# Tuning a nanobody against a Mesorhizobium multiubiquitin protein

The target is a multiubiquitin domain-containing protein from an unclassified Mesorhizobium, or possibly one domain of it. The site combines a helix bearing leucines and charged side chains, a proline-rich loop and neighbouring strands.

Target sequence: MSDEMKTDGADDDHGHHGGDQKIDIKIDRETFKVDKERMTGHELRLLPTPPVGLERDFFEVVPGGSDRKIAETDVVELKNGMRFFTAPAQINPGCEG

Starting nanobody (VHH): EVQLVESGGGLVQPGGSLRLSCTTSTSISSFDTVGWYRQAPGKQRELVASITIAGVIKYADSMKGRFTISRDNARNTVFLEMNNLTTEDTAVYYCNAIRLGPPTGLEDYWGQGTQVTVSS

The two are predicted to dock like this:
């Protein structure tokens, strides 16, 4: 295990100081490498080009569970392999005919 | 009123360097993303580099290792340092600022552009 253990795919031999704790996340179909362990929903929306506007909702894919809607002010603790997706913001008009 | 004013463009020989500046009329820290795009004649405008308020930097693949984006919040300025320029870098370079607006908006601001010409 220690012979080629790339501790998350980036831990090389010796020129490795700084930046080696990058986290890979996926938003829709694009992967982002970030070096912050915590980001708000607002900050996550800024990663794509163009940024994800407020006309779309932002969700975390929860393995084995319901997807979690991420509000702009929610702080997300990031881990390698986390996946997010966006969808048109839902309108809840109530029960009308 | 948001205004973005670019400067630093000009004529340079291949292999040369230029530093572009963009000064914002409002606090640069009020924007969620600032950056640089470019457009060559007959081509689509393309991202060159951007930096978010969280400090996340992007570069287009063709600029890898040659261009550096930075910002100085105290001077309301974003910079693009361009090195090892080639004729394919000839374009109008535009400063861009983006703010996610309340509650449903994305506000997108552009400068007038500064011409960069790489020619021997």
């Amino acid at each position: 295990m220690s012979d080629e253990m790339k501790t998350d795919g980036a831990d090389d031999d010796h020129g490795h100081h700084g930046g080696d704790q990058k986290i890979d996340i996926k938003i829709d179909r694009e992967t982002f490498k970030v070096d912050k362990e915590r980001m708000t929903g607002h900050e996550l929306r800024l990663l794509p080009t163009p940024p994800v506007g407020l006309e779309r909702d932002f969700f975390e894919v929860v393995p084995g569970g319901s997807d979690r809607k991420i509000a702009e002010t929610d702080v997300v603790e990031l881990k390698n392999g986390m996946r997010f997706f966006t969808a048109p913001a839902q309108i809840n008009p109530g029960c009308e005919g | 009123e948001v205004q973005l004013v670019e400067s630093g463009g000009g004529l340079v020989q291949p292999g040369g360097s230029l530093r572009l500046s963009c000064t914002t009329s409002t606090s640069i820290s009020s924007f969620d993303t600032v950056g640089w795009y470019r457009q060559a004649p007959g081509k689509q405008r393309e991202l060159v580099a951007s930096i978010t308020i969280a400090g996340v930097i992007k570069y287009a693949d063709s600029m890898k290792g040659r261009f550096t984006i930075s910002r100085d919040n105290a001077r309301n300025t974003v910079f693009l340092e361009m090195n090892n320029l080639t004729t394919e870098d000839t374009a109008v370079y535009y400063c861009n600022a983006i703010r996610l607006g309340p509650p449903t908006g994305l506000e997108d601001y552009w400068g007038q552009g500064t011409q960069v010409t790489v020619s021997s």

Numbering runs sequentially along each chain, without an antibody scheme. Nothing here is measured in a lab: every structure and outcome comes from a prediction model.

Initially, the binder's Asp32 (CDR1), Thr52 and Ala54 (CDR2) and Leu100 (CDR3) meet the target helix around His42 and Leu46, while its Ile98 and Leu106 rest on target Pro51. Each mutant is compared with the baseline, the best design so far.

## 1. Gly101Asn

Q: What does Gly101Asn do in the binder's CDR3?

A: Predicted affinity is lower. Gly101 only grazes target Leu54, and the model cannot place the mutant reliably, so contacts leave the drop unexplained.

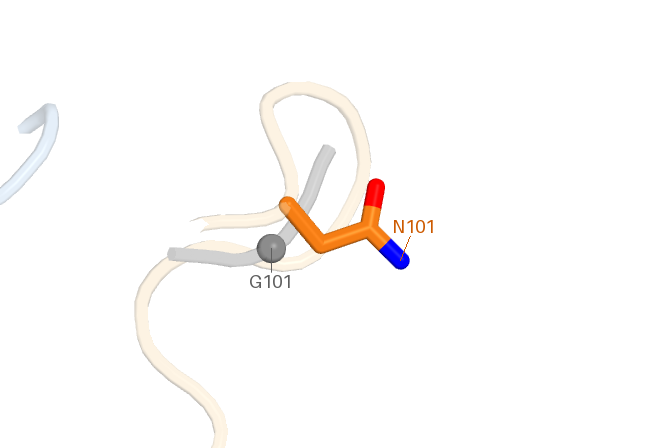
Gly101Asn, with no target residue near enough to draw; close-ups show old side chains in gray, new ones in orange and target residues in blue. Here and below, any dashes link polar atoms that lie close in one sampled model; the description keeps to bonds found in a majority of the models.

## 2. Gly105Lys

Q: How does Gly105Lys, further along CDR3, fare?

A: It ranks worse. Gly105 brushes target Leu54, and the lysine version has no dependable pose. The loop may need glycine's small size or flexibility here.

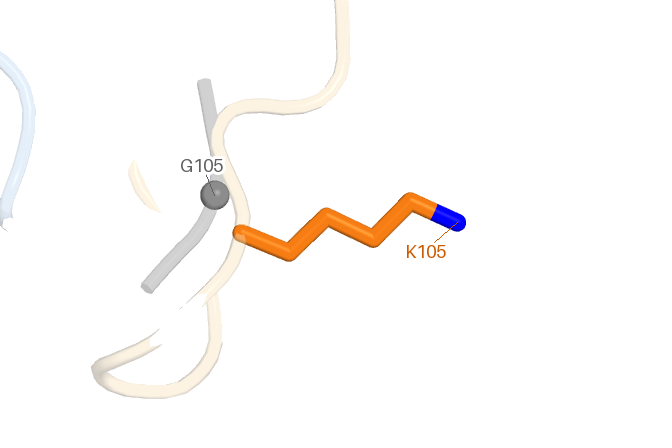
Gly105Lys, with no target residue close enough to show.

## 3. Gly105Phe

Q: What about an aromatic ring there, Gly105Phe?

A: This is expected to be a weaker binder. No trustworthy contact replaces glycine's light touch on target Leu54. Lysine and phenylalanine both lose, suggesting that bulk or backbone shape matters more than charge.

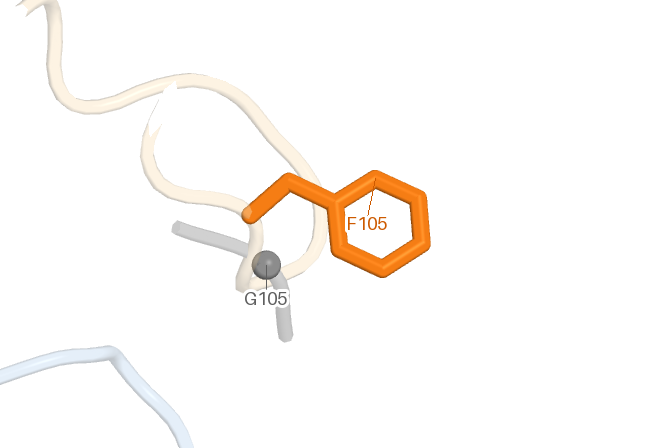
Gly105Phe, with no target residue in drawing range.

## 4. Gly101Pro

Q: What happens with Gly101Pro?

A: It is predicted to diminish binding. Proline restricts the backbone and might distort CDR3 beside target Leu54, though the pose is too uncertain to tell.

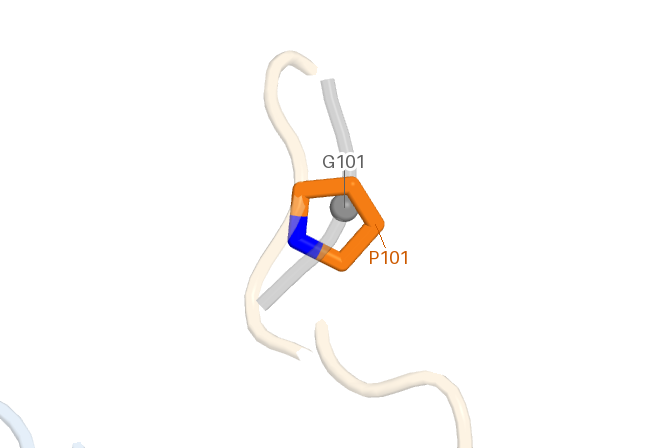
Gly101Pro, with no target residue near enough to appear.

## 5. Asp32Ile+Val56Tyr+Thr104Met

Q: How does Asp32Ile+Val56Tyr+Thr104Met, a mutation in each CDR, compare?

A: It ranks far worse, with no reliable placement. Asp32 hydrogen-bonds to target His42, which isoleucine's side chain cannot do. Val56 and Thr104 only skim target Leu47 and Glu55, respectively, but their replacements may also contribute.

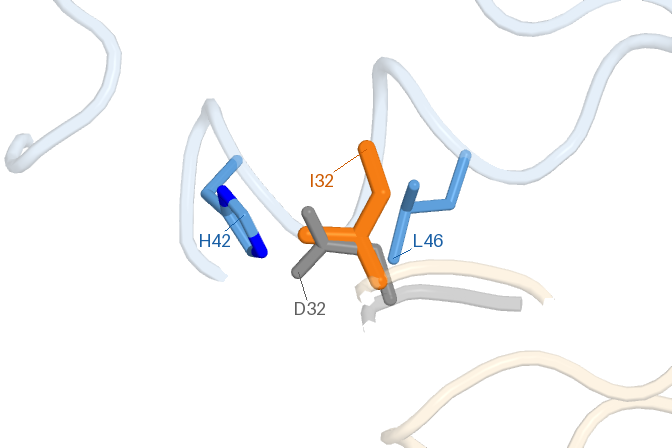
Asp32Ile beside target His42 and Leu46.

## 6. Asp32Ala+Thr52Asn+Leu100Gln

Q: What follows from Asp32Ala+Thr52Asn+Leu100Gln, all facing the target helix?

A: Predicted affinity is much lower. All three original residues lean on target Leu46, and the mutant's pose is unresolved. Losing Asp32's hydrogen bond and Leu100's nonpolar surface could both matter.

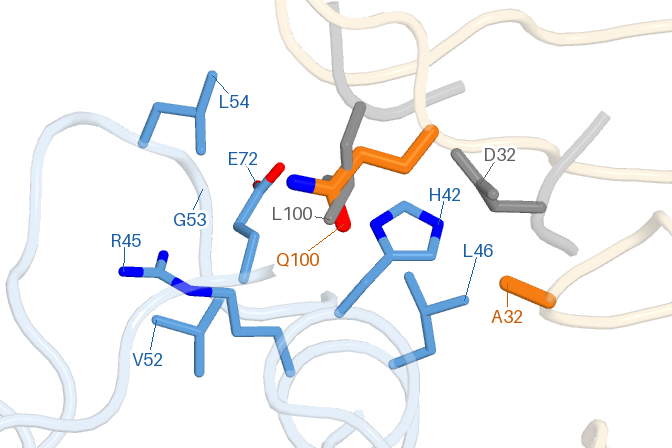
Leu100Gln and Asp32Ala with target His42, Arg45, Leu46 and nearby loop residues.

## 7. Ile53Phe+Gly101Ser+Gly105Ser

Q: Where does Ile53Phe+Gly101Ser+Gly105Ser land?

A: It is less likely to bind, by the model. Ile53 lightly touches target Leu46, as both glycines do Leu54. Without a credible new pose, the cause stays open.

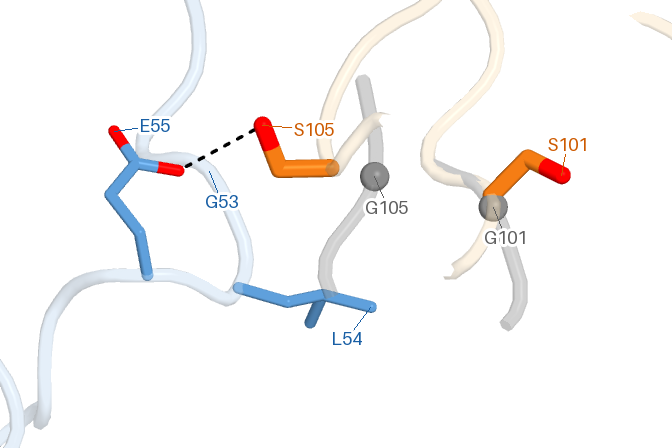
Gly105Ser and Gly101Ser near target Gly53, Leu54 and Glu55.

## 8. Thr33Leu+Ala54Trp+Leu100Gln

Q: What is the effect of Thr33Leu+Ala54Trp+Leu100Gln?

A: It ranks about the same, so the baseline stays. In a shifted pose, Trp54 keeps alanine's contact with target Glu43 and adds Lys36 and Met39. Gln100 keeps target His42 but loses Arg45 and Leu46, while Leu33 makes only glancing contact.

Elsewhere, binder Lys58 gains a salt bridge to target Glu30, binder Leu47 meets target Thr49, and binder Thr52 leaves target Leu46. Gains and losses may cancel.

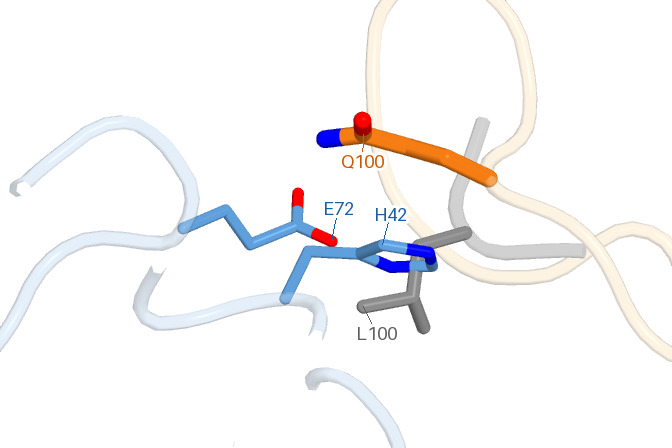
Leu100Gln with target His42 and Glu72, the old binder overlaid on the new pose.

## 9. Asp32Tyr

Q: What does Asp32Tyr do alone?

A: The mutant is expected to be a much weaker binder, and it cannot be placed with confidence. Aspartate fits against target His42 and Leu46, hydrogen-bonding to the histidine. Tyrosine can hydrogen-bond too, but is uncharged and probably too large to reproduce that geometry.

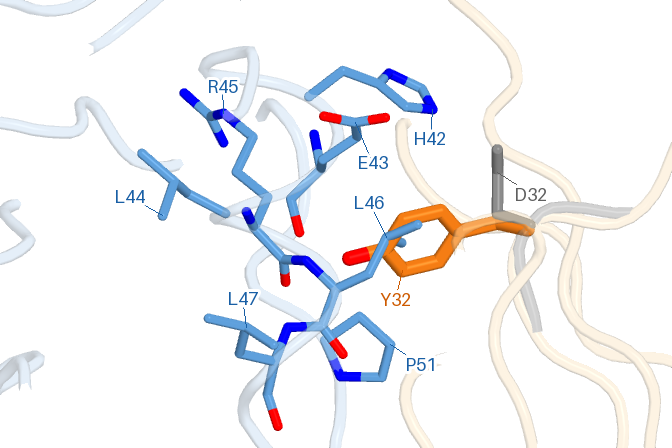
Asp32Tyr laid onto the baseline pose, with target His42 through Leu47 and Pro51.

## 10. Ala54Leu+Pro103Ala+Leu106Tyr

Q: How does Ala54Leu+Pro103Ala+Leu106Tyr fare?

A: It ranks worse, with an uncertain pose. In the baseline, Ala54 meets target Glu43, Pro103 has no steady partner, and Leu106 covers target Pro51 and Gly53. Tyrosine may fit that loop less well, but its effect is not isolated.

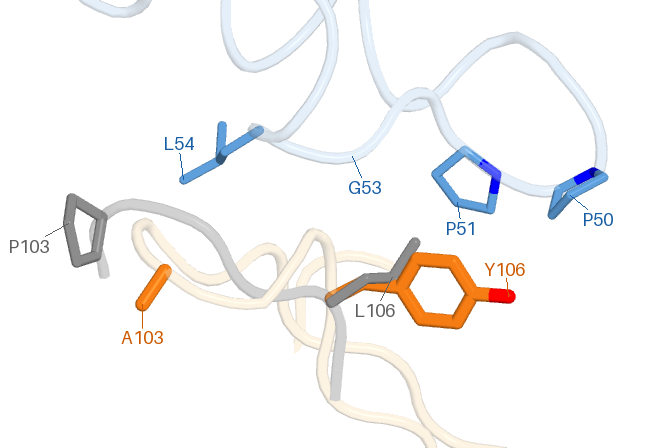
Leu106Tyr and Pro103Ala laid onto the baseline pose, near target Pro50, Pro51, Gly53 and Leu54.

## 11. Gly101Ser

Q: What about Gly101Ser by itself?

A: Predicted affinity is essentially unchanged, and the mutation is not kept. Serine grazes target Leu54 as glycine does. Binder Leu47, Lys58 and Pro102 gain contacts with target Thr49, Glu30 and Leu54, respectively, without evident benefit. Mutant 7's loss therefore probably involves its other mutations.

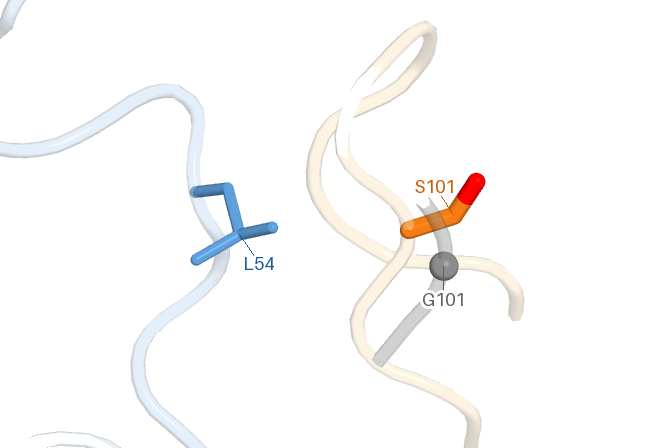
Gly101Ser beside target Leu54.

## 12. Asp32Thr+Gly101Pro+Pro103Asn

Q: What comes of Asp32Thr+Gly101Pro+Pro103Asn?

A: It is predicted to diminish binding sharply, and no clear pose emerges. Threonine may not reproduce Asp32's bond to target His42, and Gly101Pro is already unfavourable alone. Pro103 has no consistent contact to lose.

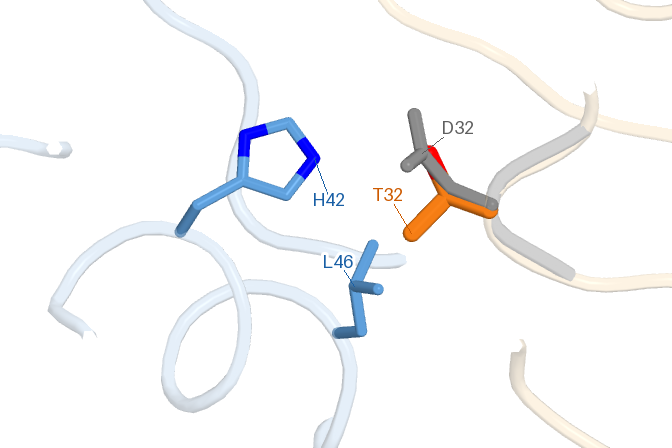
Asp32Thr laid onto the baseline pose, with target His42 and Leu46.

## 13. Thr33Pro+Val56Ile+Gly101Leu

Q: How does Thr33Pro+Val56Ile+Gly101Leu compare?

A: By the model, it is far less likely to bind. The original residues only brush target Leu46, Leu47 and Leu54, respectively, and the new pose is unreliable, so contacts explain little. Proline might disturb CDR1 next to Asp32.

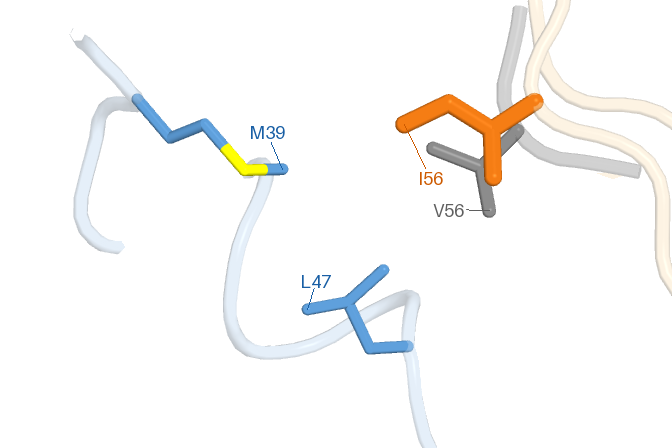
Val56Ile laid onto the baseline pose, with target Met39 and Leu47.

## 14. Glu107Leu

Q: What does Glu107Leu do, near the end of CDR3?

A: It ranks better and becomes the baseline. Neither side chain touches the target consistently, so direct contacts do not explain the gain. Replacing a negative charge with a nonpolar group may influence how the loop sits.

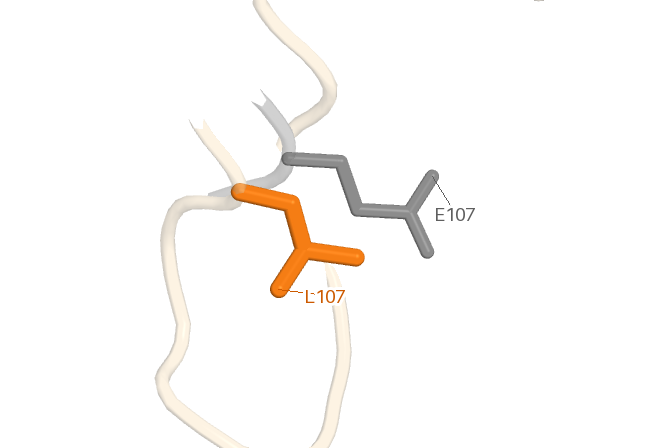
Glu107Leu, with no target residue close enough to draw.

## 15. Thr33Val+Gly101Asn+Pro102Arg

Q: With Leu107 in place, what does Thr33Val+Gly101Asn+Pro102Arg do?

A: Predicted affinity is much higher, and all three mutations join the baseline. Val33 settles against target Leu46, which threonine only grazes, matching nonpolar surfaces. Where Pro102 has no steady partner, Arg102 lies on target Leu54 and forms a salt bridge with Glu72. Either could drive the gain. Asn101, unfavourable alone in mutant 1, still only skims target Leu54.

Binder Ala54 also reaches target Lys36, and Thr104 meets target Glu55. Gly105's backbone hydrogen bond moves from target Leu54 to Glu55, while binder Leu100 and Leu106 lose target Leu54 and Gly53, respectively.

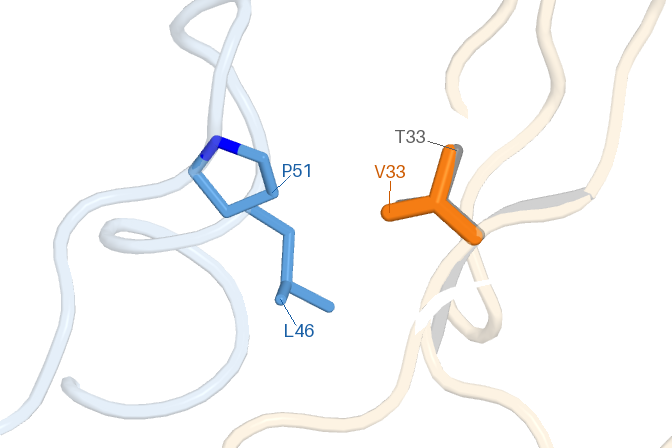
Thr33Val with target Leu46 and Pro51, the old binder overlaid on the new pose.

## 16. Val33Ile+Ile98Asp+Leu106Phe

Q: Where does Val33Ile+Ile98Asp+Leu106Phe land?

A: It ranks far worse, without a convincing pose. Val33 sits on target Leu46, and Ile98 and Leu106 on target Pro51. A charged aspartate against proline's nonpolar ring is a plausible cost, though the two larger side chains could also crowd the interface.

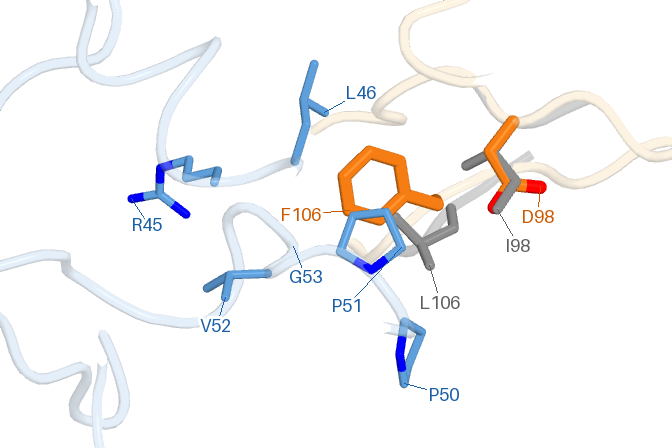
Leu106Phe and Ile98Asp laid onto the baseline pose, with target Arg45, Leu46 and Pro50 through Gly53.

## 17. Ile53Phe+Leu100Phe+Pro103Ile

Q: What happens with Ile53Phe+Leu100Phe+Pro103Ile?

A: This is expected to be a far weaker binder. Phe53 turns a light touch on target Leu46 into packing against His42, Glu43 and Leu46. Phe100 trades target Arg45 for Gly53 and Leu54, and Ile103 loses proline's faint contacts.

The pose shifts: binder Ala54 leaves target Lys36 and Glu43, and Lys58 meets target Phe32 but loses its hydrogen bond to the target's Leu47 backbone. The added rings may displace more useful interactions than they create.

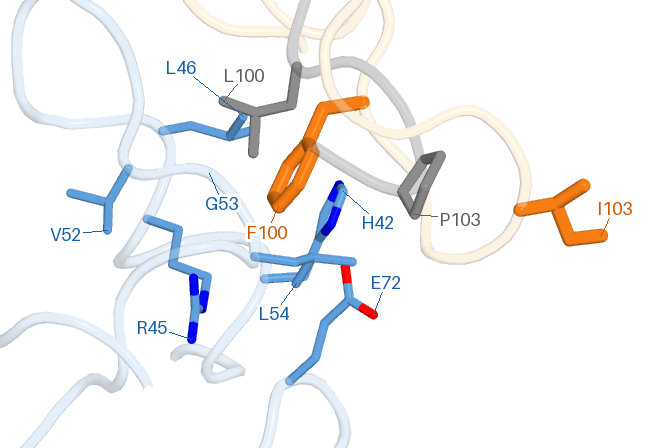
Leu100Phe and Pro103Ile with target His42, Arg45, Leu46, Val52 through Leu54 and Glu72.

## The best design

Mutant 15, carrying Thr33Val+Gly101Asn+Pro102Arg+Glu107Leu, is best overall. It ranks far better than the start, with a confidently predicted interface.

Final sequence: EVQLVESGGGLVQPGGSLRLSCTTSTSISSFDVVGWYRQAPGKQRELVASITIAGVIKYADSMKGRFTISRDNARNTVFLEMNNLTTEDTAVYYCNAIRLNRPTGLLDYWGQGTQVTVSS

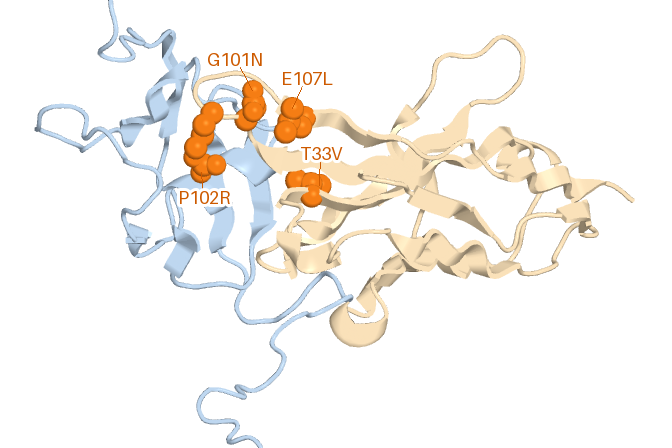
The final complex, with the target pale blue, the binder pale orange and side chains that differ from the start as orange spheres.

## What this target wants

At the target helix, the predictions favor binder Asp32 hydrogen-bonded to His42, with compact Val33 and Thr52 and nonpolar Leu100 around target Leu46. Target Pro51 takes aliphatic partners, binder Ile98 and Leu106.

Around that core, the favored design uses long, positive side chains. Binder Arg102 pairs with target Glu72, while Lys58 pairs with target Glu30 and hydrogen-bonds to Thr49 and the Leu47 backbone. Val33 and Arg102 are supported only as a set with Asn101; leucine at binder position 107 is the only gain isolated by a single mutation.

The predictions argue against replacing binder Asp32, putting bulk at 105 or proline at 101 and, more tentatively, placing charge at 98 or aromatic rings at both 53 and 100. They favor added contacts that preserve the hold on target His42, Leu46 and Pro51.